# Designing a minibinder against a putative restriction endonuclease domain

The target is a putative restriction endonuclease domain-containing protein from Actinomycetes.

Target sequence: MTALPDWMVLSPEGLSAEAYEGLPEDISRRIEIVDGAIVVNAAPRRAHQILGRRLANAIEYVCGDHLAVSTDIDLRLRDIPLLNRRPDIAVYDASLPDEETLRPGHCLMVVEVMSPASVTADQKDKPAEYAAAGIKHYWRVELDDHDHGPAVFRYRLDPTTGLYASAGVDTGKLKVSAPLSLEIDLIELI

Starting binder: MDRIVYYIRYGDERFRLVPDPEDPNRWRLFSDDDDVIASFRVDKPPSGLTELLRALLDFLQRNF

Predicted structure:
Amino acid sequence: MTALPDWMVLSPEGLSAEAYEGLPEDISRRIEIVDGAIVVNAAPRRAHQILGRRLANAIEYVCGDHLAVSTDIDLRLRDIPLLNRRPDIAVYDASLPDEETLRPGHCLMVVEVMSPASVTADQKDKPAEYAAAGIKHYWRVELDDHDHGPAVFRYRLDPTTGLYASAGVDTGKLKVSAPLSLEIDLIELI
Amino acid sequence: MDRIVYYIRYGDERFRLVPDPEDPNRWRLFSDDDDVIASFRVDKPPSGLTELLRALLDFLQRNF
Repeated sequence: MTALPDWMVLSPEGLSAEAYEGLPEDISRRIEIVDGAIVVNAAPRRAHQILGRRLANAIEYVCGDHLAVSTDIDLRLRDIPLLNRRPDIAVYDASLPDEETLRPGHCLMVVEVMSPASVTADQKDKPAEYAAAGIKHYWRVELDDHDHGPAVFRYRLDPTTGLYASAGVDTGKLKVSAPLSLEIDLIELI
Repeated sequence: MDRIVYYIRYGDERFRLVPDPEDPNRWRLFSDDDDVIASFRVDKPPSGLTELLRALLDFLQRNF
């Protein structure tokens, strides 16, 4: 029996950051890495894609020169074991060089779009991961099952507990002054 | 144990991805209980992680 090639021998920590960074984008954009395990993302529904794009555009419109908004970007929460998420929307320091991986220290807010009827255990784990990484703002946008279009559940990191606390729930209209001053009729995102 | 194990999650399903010791072109997906859930063959043994993942992702898209 011949010895296994190095790439077939997985370390106790699972898939490494180096191995992940070696993947071509057409592969890496379809997965997340959670404590070294490979999480395969299902293709999003068209409604999910449209909502994400329109919301990201609305957020970007109110960002000054100091913030950038991206969709489907790598967010490196931990190097070992690798925890690498690809949130639907990230709002982060515009000063981050293009070649640098986004890390929590540059990330102001994460937004995840989901359908309540199809929430997986992995999706339920994400808020605690973002809070533990110190990301100040987290929004959950529920695509379906609401009378007035999407619903936005906003959370702010409570530094005394290390957990997210509710900062409000918006239906019909999203109107906030922190972390950004933004006002959107939510039906326009679908 | 000298067998490679990639841990895969897809929806609420969890698998271990393992090469078939008897068929160099086959990979198997095991459940947490060591039951074989599925297997797939590739045209040739993967030369690296990229080729393996491409085959896995294509398999999952077609079958799950």

All structures and binding effects here are computed predictions, not measurements.

## The binder's first strand and helix

With V5M/L49I/Q61D, the binder's predicted affinity for the target falls. On the helix, L49 rests against target L23, whereas I49 only grazes that area, perhaps because isoleucine branches closer to the backbone. D61 gains a salt bridge to target R30, and loop position 5 stays peripheral. The new charge pair isn't enough to offset the losses.

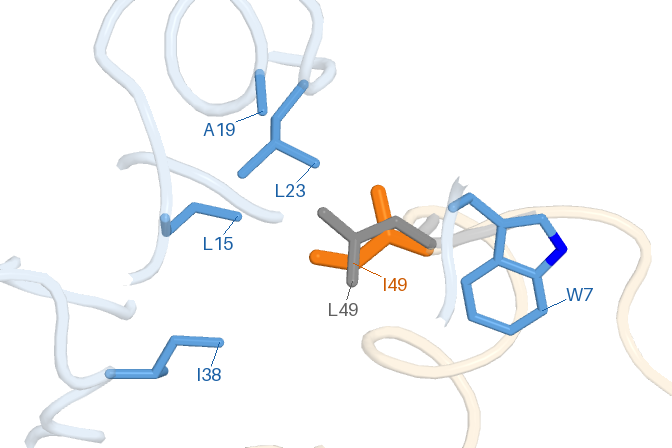
L49I beside target W7, L15, L23 and I38, with the old side chain gray, the new one orange and target residues blue. Dashes in these pictures mark polar contacts in a single prediction; only those that persist from model to model count as bonds in the text.

Per the model, D2S/Y7W/W27A probably does not alter affinity. Position 7 on the first strand keeps its contact with target A37 and its backbone hydrogen bond to target I38, a bond that needs no particular side chain. A27 gives up tryptophan's contact with target M8, and S2 makes no lasting contact. The starting design stays.

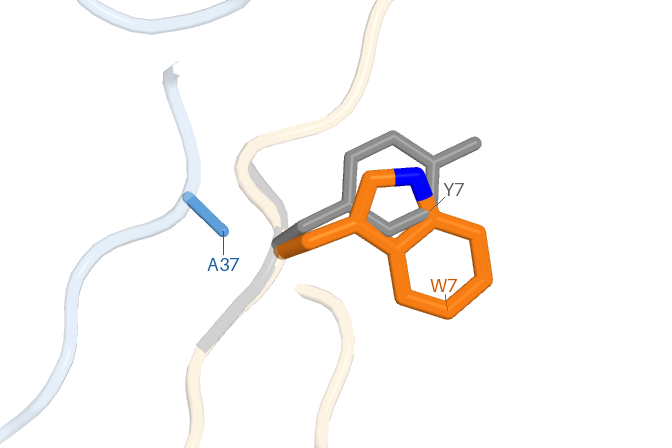
Y7W next to target A37.

Introducing I4L/Y10D/R54H lowers the computed affinity. Loop position 4 loses target M8, and the short, charged D10 hardly reaches target V40, which the tyrosine covered. On the helix, the salt bridge to target D26 becomes a hydrogen bond from the mostly neutral H54. Any of these could be costly.

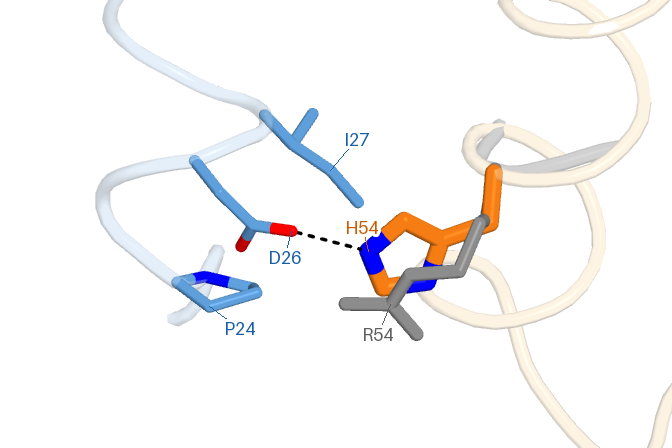
R54H with target P24, D26 and I27.

The thing to know about Y7L/L60Y is that it greatly weakens the modelled interaction. Yet L7 still meets target A37 and pairs with the backbone of target I38, while Y60 on the helix still sits against target V40. Binder R9 slips off target V34, but that also happened in the harmless second candidate. The contacts don't explain this drop.

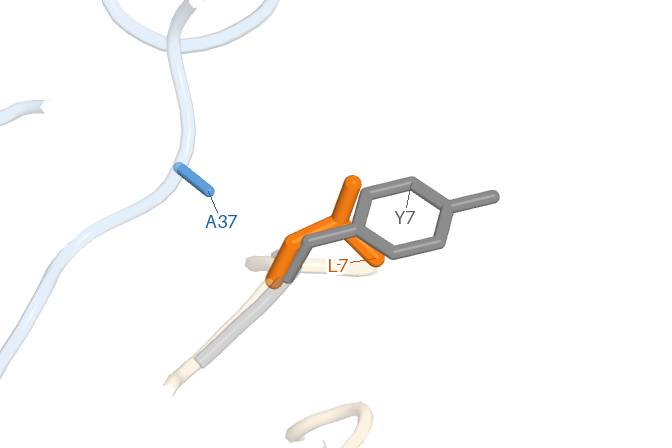
Y7L next to target A37.

V5L/I8V/R9F, compared with the best design so far (still the start), is predicted to reduce affinity. F9 retains the backbone pairing with target I38 and V40 but cannot make arginine's salt bridge to target D122. V8, a carbon shorter than isoleucine, only brushes target I38, and position 5 remains marginal. The lost charge pair and looser packing are both plausible contributors.

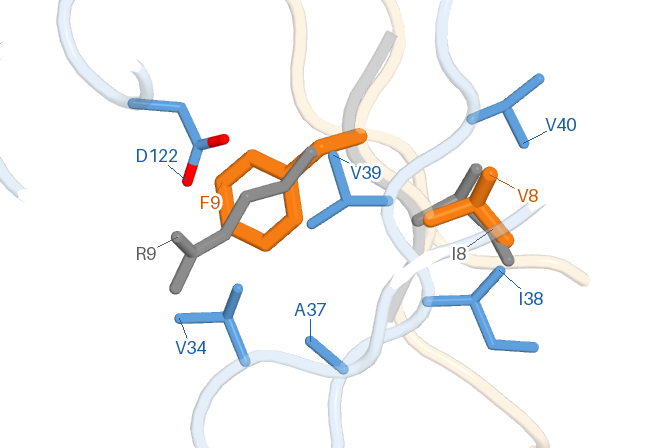
R9F and I8V with target V34, I38, V39, V40 and D122.

With R9Q/L57W/L60K, predicted affinity falls sharply. No reliable bound arrangement emerges, so only the old contacts offer clues. R9 paired with target D122, L57 nestled among target I27, R30, I31 and V40, and L60 also touched V40. A bulky ring and a charge may suit that largely greasy patch poorly.

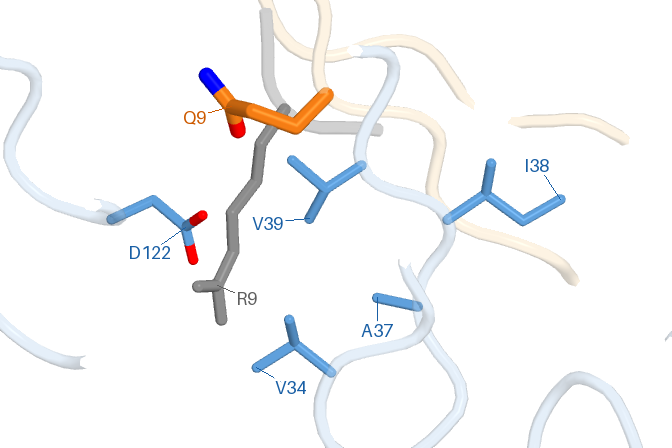
R9Q with target V34, V39 and D122.

## The binder's sheet and the helix near target R30

Per the model, R9V/R16L/Q61W probably boosts affinity. Q61 hardly reached target R30, but W61 lays its broad ring against target R30, A42 and A43 and hydrogen-bonds to the backbone of target N41. On the second strand, L16 finds the hydrophobic target M1 and L4, where arginine had no stable partner. V9 loses the salt bridge but keeps the strand pairing and the contact with target V39.

The binder also shifts, moving its Y6 onto target L15 and I38. Added nonpolar contact is a reasonable explanation, though no single substitution can claim it. All three carry forward.

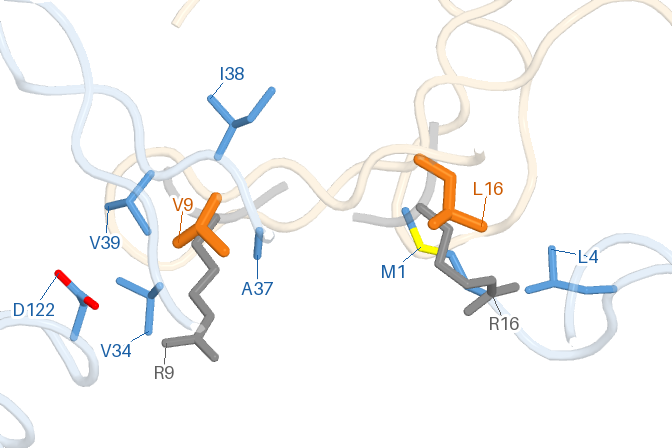
R9V and R16L with target M1, L4, I38, V39 and D122.

Introducing I8V/S31A/D58N into this new design lowers its expected affinity, so the candidate is dropped. On the helix, D58 formed a salt bridge with target R30, and neutral N58 manages only a hydrogen bond. V8 again loosens against target I38, while loop position 31 loses a faint touch on target M1. The acid may matter, but it isn't tested alone.

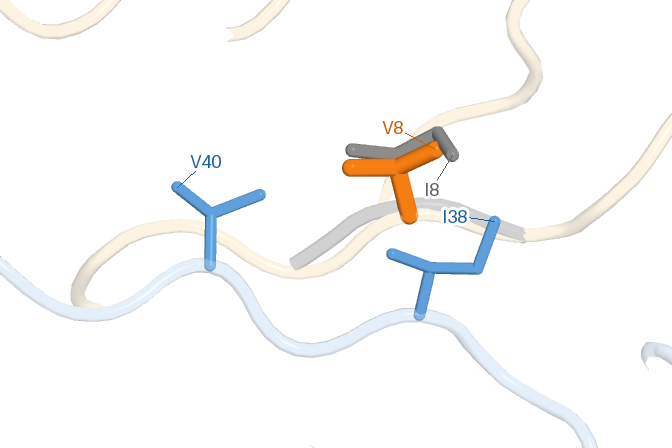
I8V beside target I38 and V40.

What matters about I8V/L57T is that it strengthens the predicted interaction. T57 gives up leucine's contacts with target I27 and I31, stays against target R30 and V40, and hydrogen-bonds to R30, as L57 did through its backbone. A small polar side chain may suit a spot shared by an arginine and a valine. Elsewhere, binder L49 gains target L15, although binder R54 now lies near the like-charged R30.

V8 touches target I38 as lightly as it did in two losing candidates, so that looseness is evidently tolerable here. Both substitutions join the best design so far.

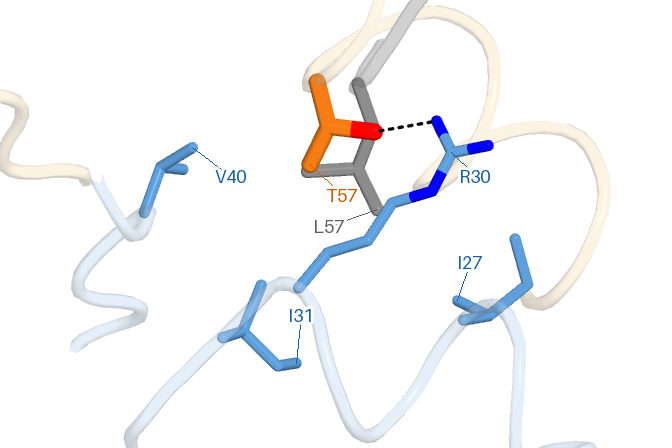
L57T among target I27, R30, I31 and V40.

V5P/L16R, compared with that design, is predicted to reduce affinity. V5 had settled against target M8, which proline only skims, and restoring R16 removes the contact with target L4. The binder shifts, its V18 leaving target M8 as its W27 arrives there. This suggests the target's N-terminal stretch prefers hydrophobic partners, though proline's rigid backbone could also be responsible.

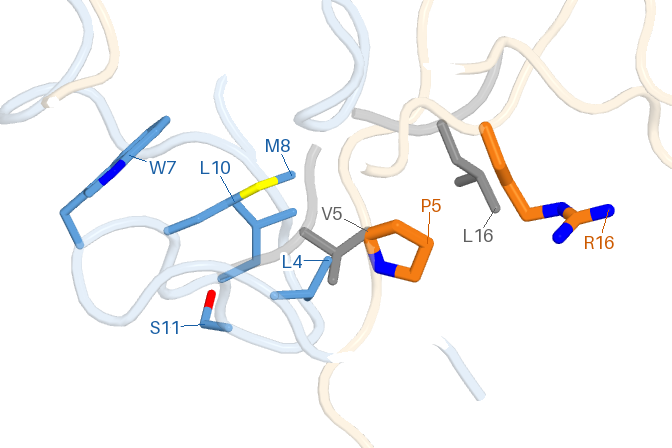
V5P and L16R with target L4, W7, M8 and L10.

With L16F/T57N/L60M, computed affinity drops steeply. F16 fails to hold target L4, so hydrophobicity alone seems insufficient there. N57 loses threonine's hydrogen bond and sits only loosely by target R30 and V40, while M60 keeps its contact with V40. The binder also moves as a whole, making blame hard to assign. L16, T57 and L60 stay.

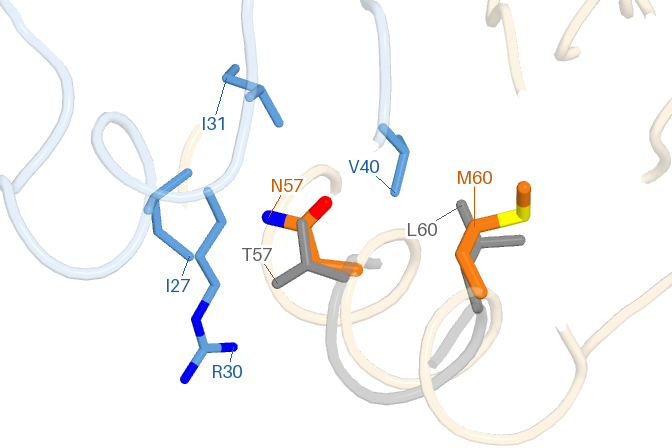
T57N and L60M with target I27, R30, I31 and V40.

## The paired strand and the rim of the interface

Per the model, Y7N/F30Y/D32A probably leaves affinity unchanged. N7 keeps the backbone bond to target I38 and adds contact with target A37. Position 30 on the third strand, previously unengaged, now meets target T2, and loop residue A32 turns a glancing touch on target M1 into a backbone hydrogen bond. Contacts with a possibly mobile chain end may be worth little, and none of these substitutions is kept.

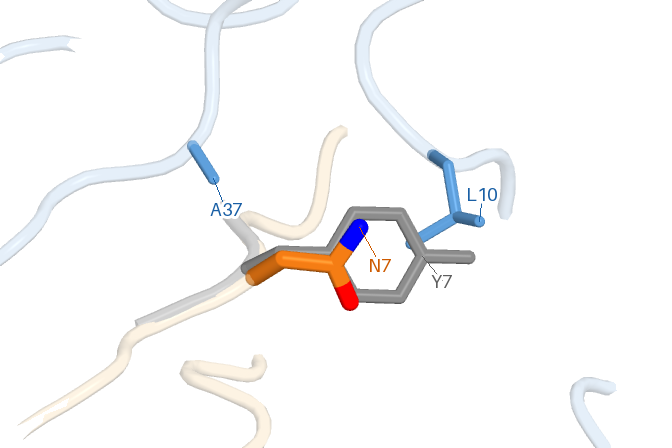
Y7N near target L10 and A37.

Introducing Y7N/G11K/D32A keeps predicted affinity about level. N7 behaves as before, and loop position 11 holds no target residue as either glycine or lysine. This time A32 makes no bond to target M1, which casts doubt on how dependable that contact is.

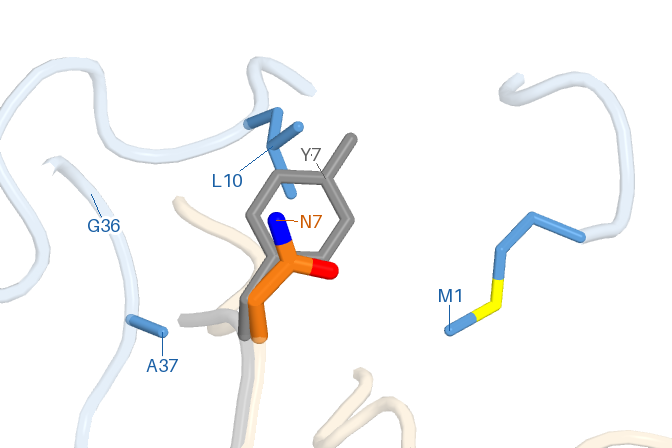
Y7N with target M1, L10, G36 and A37.

The point about F30Y/S31N is that it leaves the modelled interaction essentially alone. Neither position has a lasting target contact before or after, and the earlier contact between Y30 and target T2 does not recur.

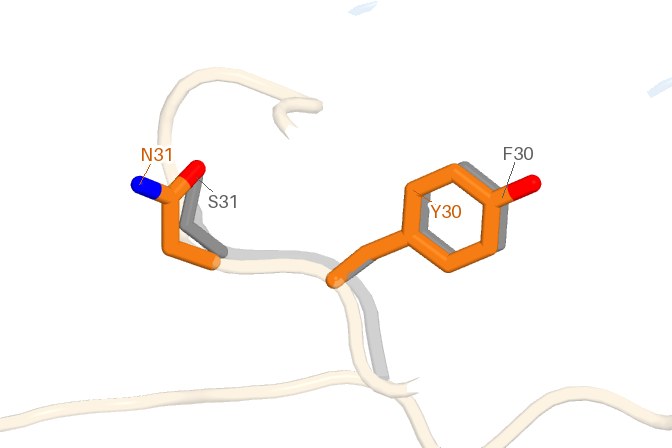
F30Y and S31N, with no target residue close enough to draw.

P19A/D32E/L60F, compared with the best design so far, is predicted to preserve affinity. Positions 19 and 32 lose only faint contacts with target W7 and M1. F60 takes over leucine's place against target V40, joined by binder L56, while binder Y6 loses target G14 and L15. A ring can therefore fit at 60, and bulk alone is unlikely to explain the earlier Y7L/L60Y result.

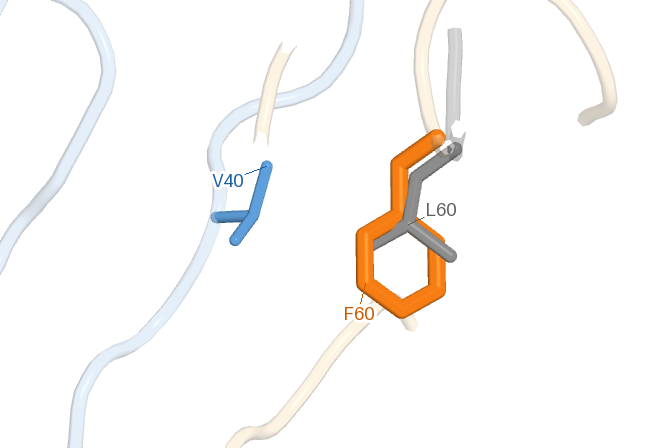
L60F beside target V40.

With Y7N/S31N, expected affinity stays about where it was. N7 again retains the backbone bond to target I38 and picks up target A37, and position 31 stays off the target. The tyrosine ring at 7 appears dispensable, and the best design so far stands.

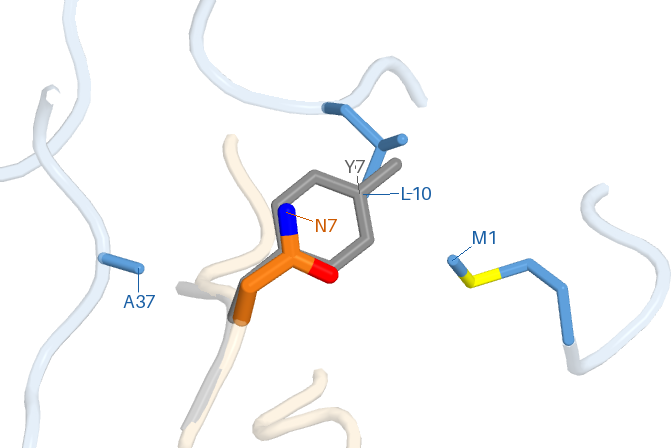
Y7N with target M1, L10 and A37.

## The interface as a whole

The best design overall carries I8V/R9V/R16L/L57T/Q61W and is predicted to bind better than the start, with a confidently modelled interface.

Final binder: MDRIVYYVVYGDERFLLVPDPEDPNRWRLFSDDDDVIASFRVDKPPSGLTELLRALTDFLWRNF

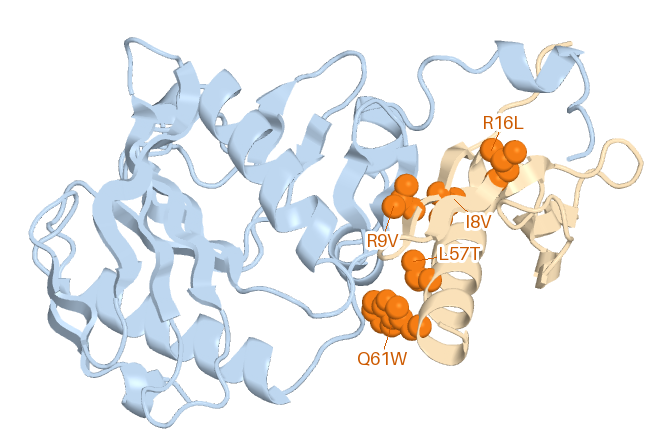
The final complex, with the target pale blue, the binder pale orange and side chains that differ from the start as orange spheres.

The predictions favor a binder whose positions 7 and 9 pair through the backbone with target I38 and V40, flanked by aromatic Y6 and Y10. Position 7 accepts tyrosine, tryptophan or asparagine, and valine serves at 9 without a salt bridge. Nonpolar V5, L16 and V18 cover target L4 and M8.

Along the helix, they favor leucines at 49 and 53 against target L23, a positive charge at 54 for target D26, and leucine or phenylalanine at 60 over target V40. Target R30 is best surrounded by threonine at 57, an acid at 58 and tryptophan at 61.

Because substitutions came in groups, the things to avoid are inferences: proline at 5, aspartate at 10, arginine or phenylalanine at 16, tryptophan or asparagine at 57, and loss of charge at 54 or 58. Tyrosine, lysine and methionine at 60 deserve particular caution, since each accompanied a large predicted loss.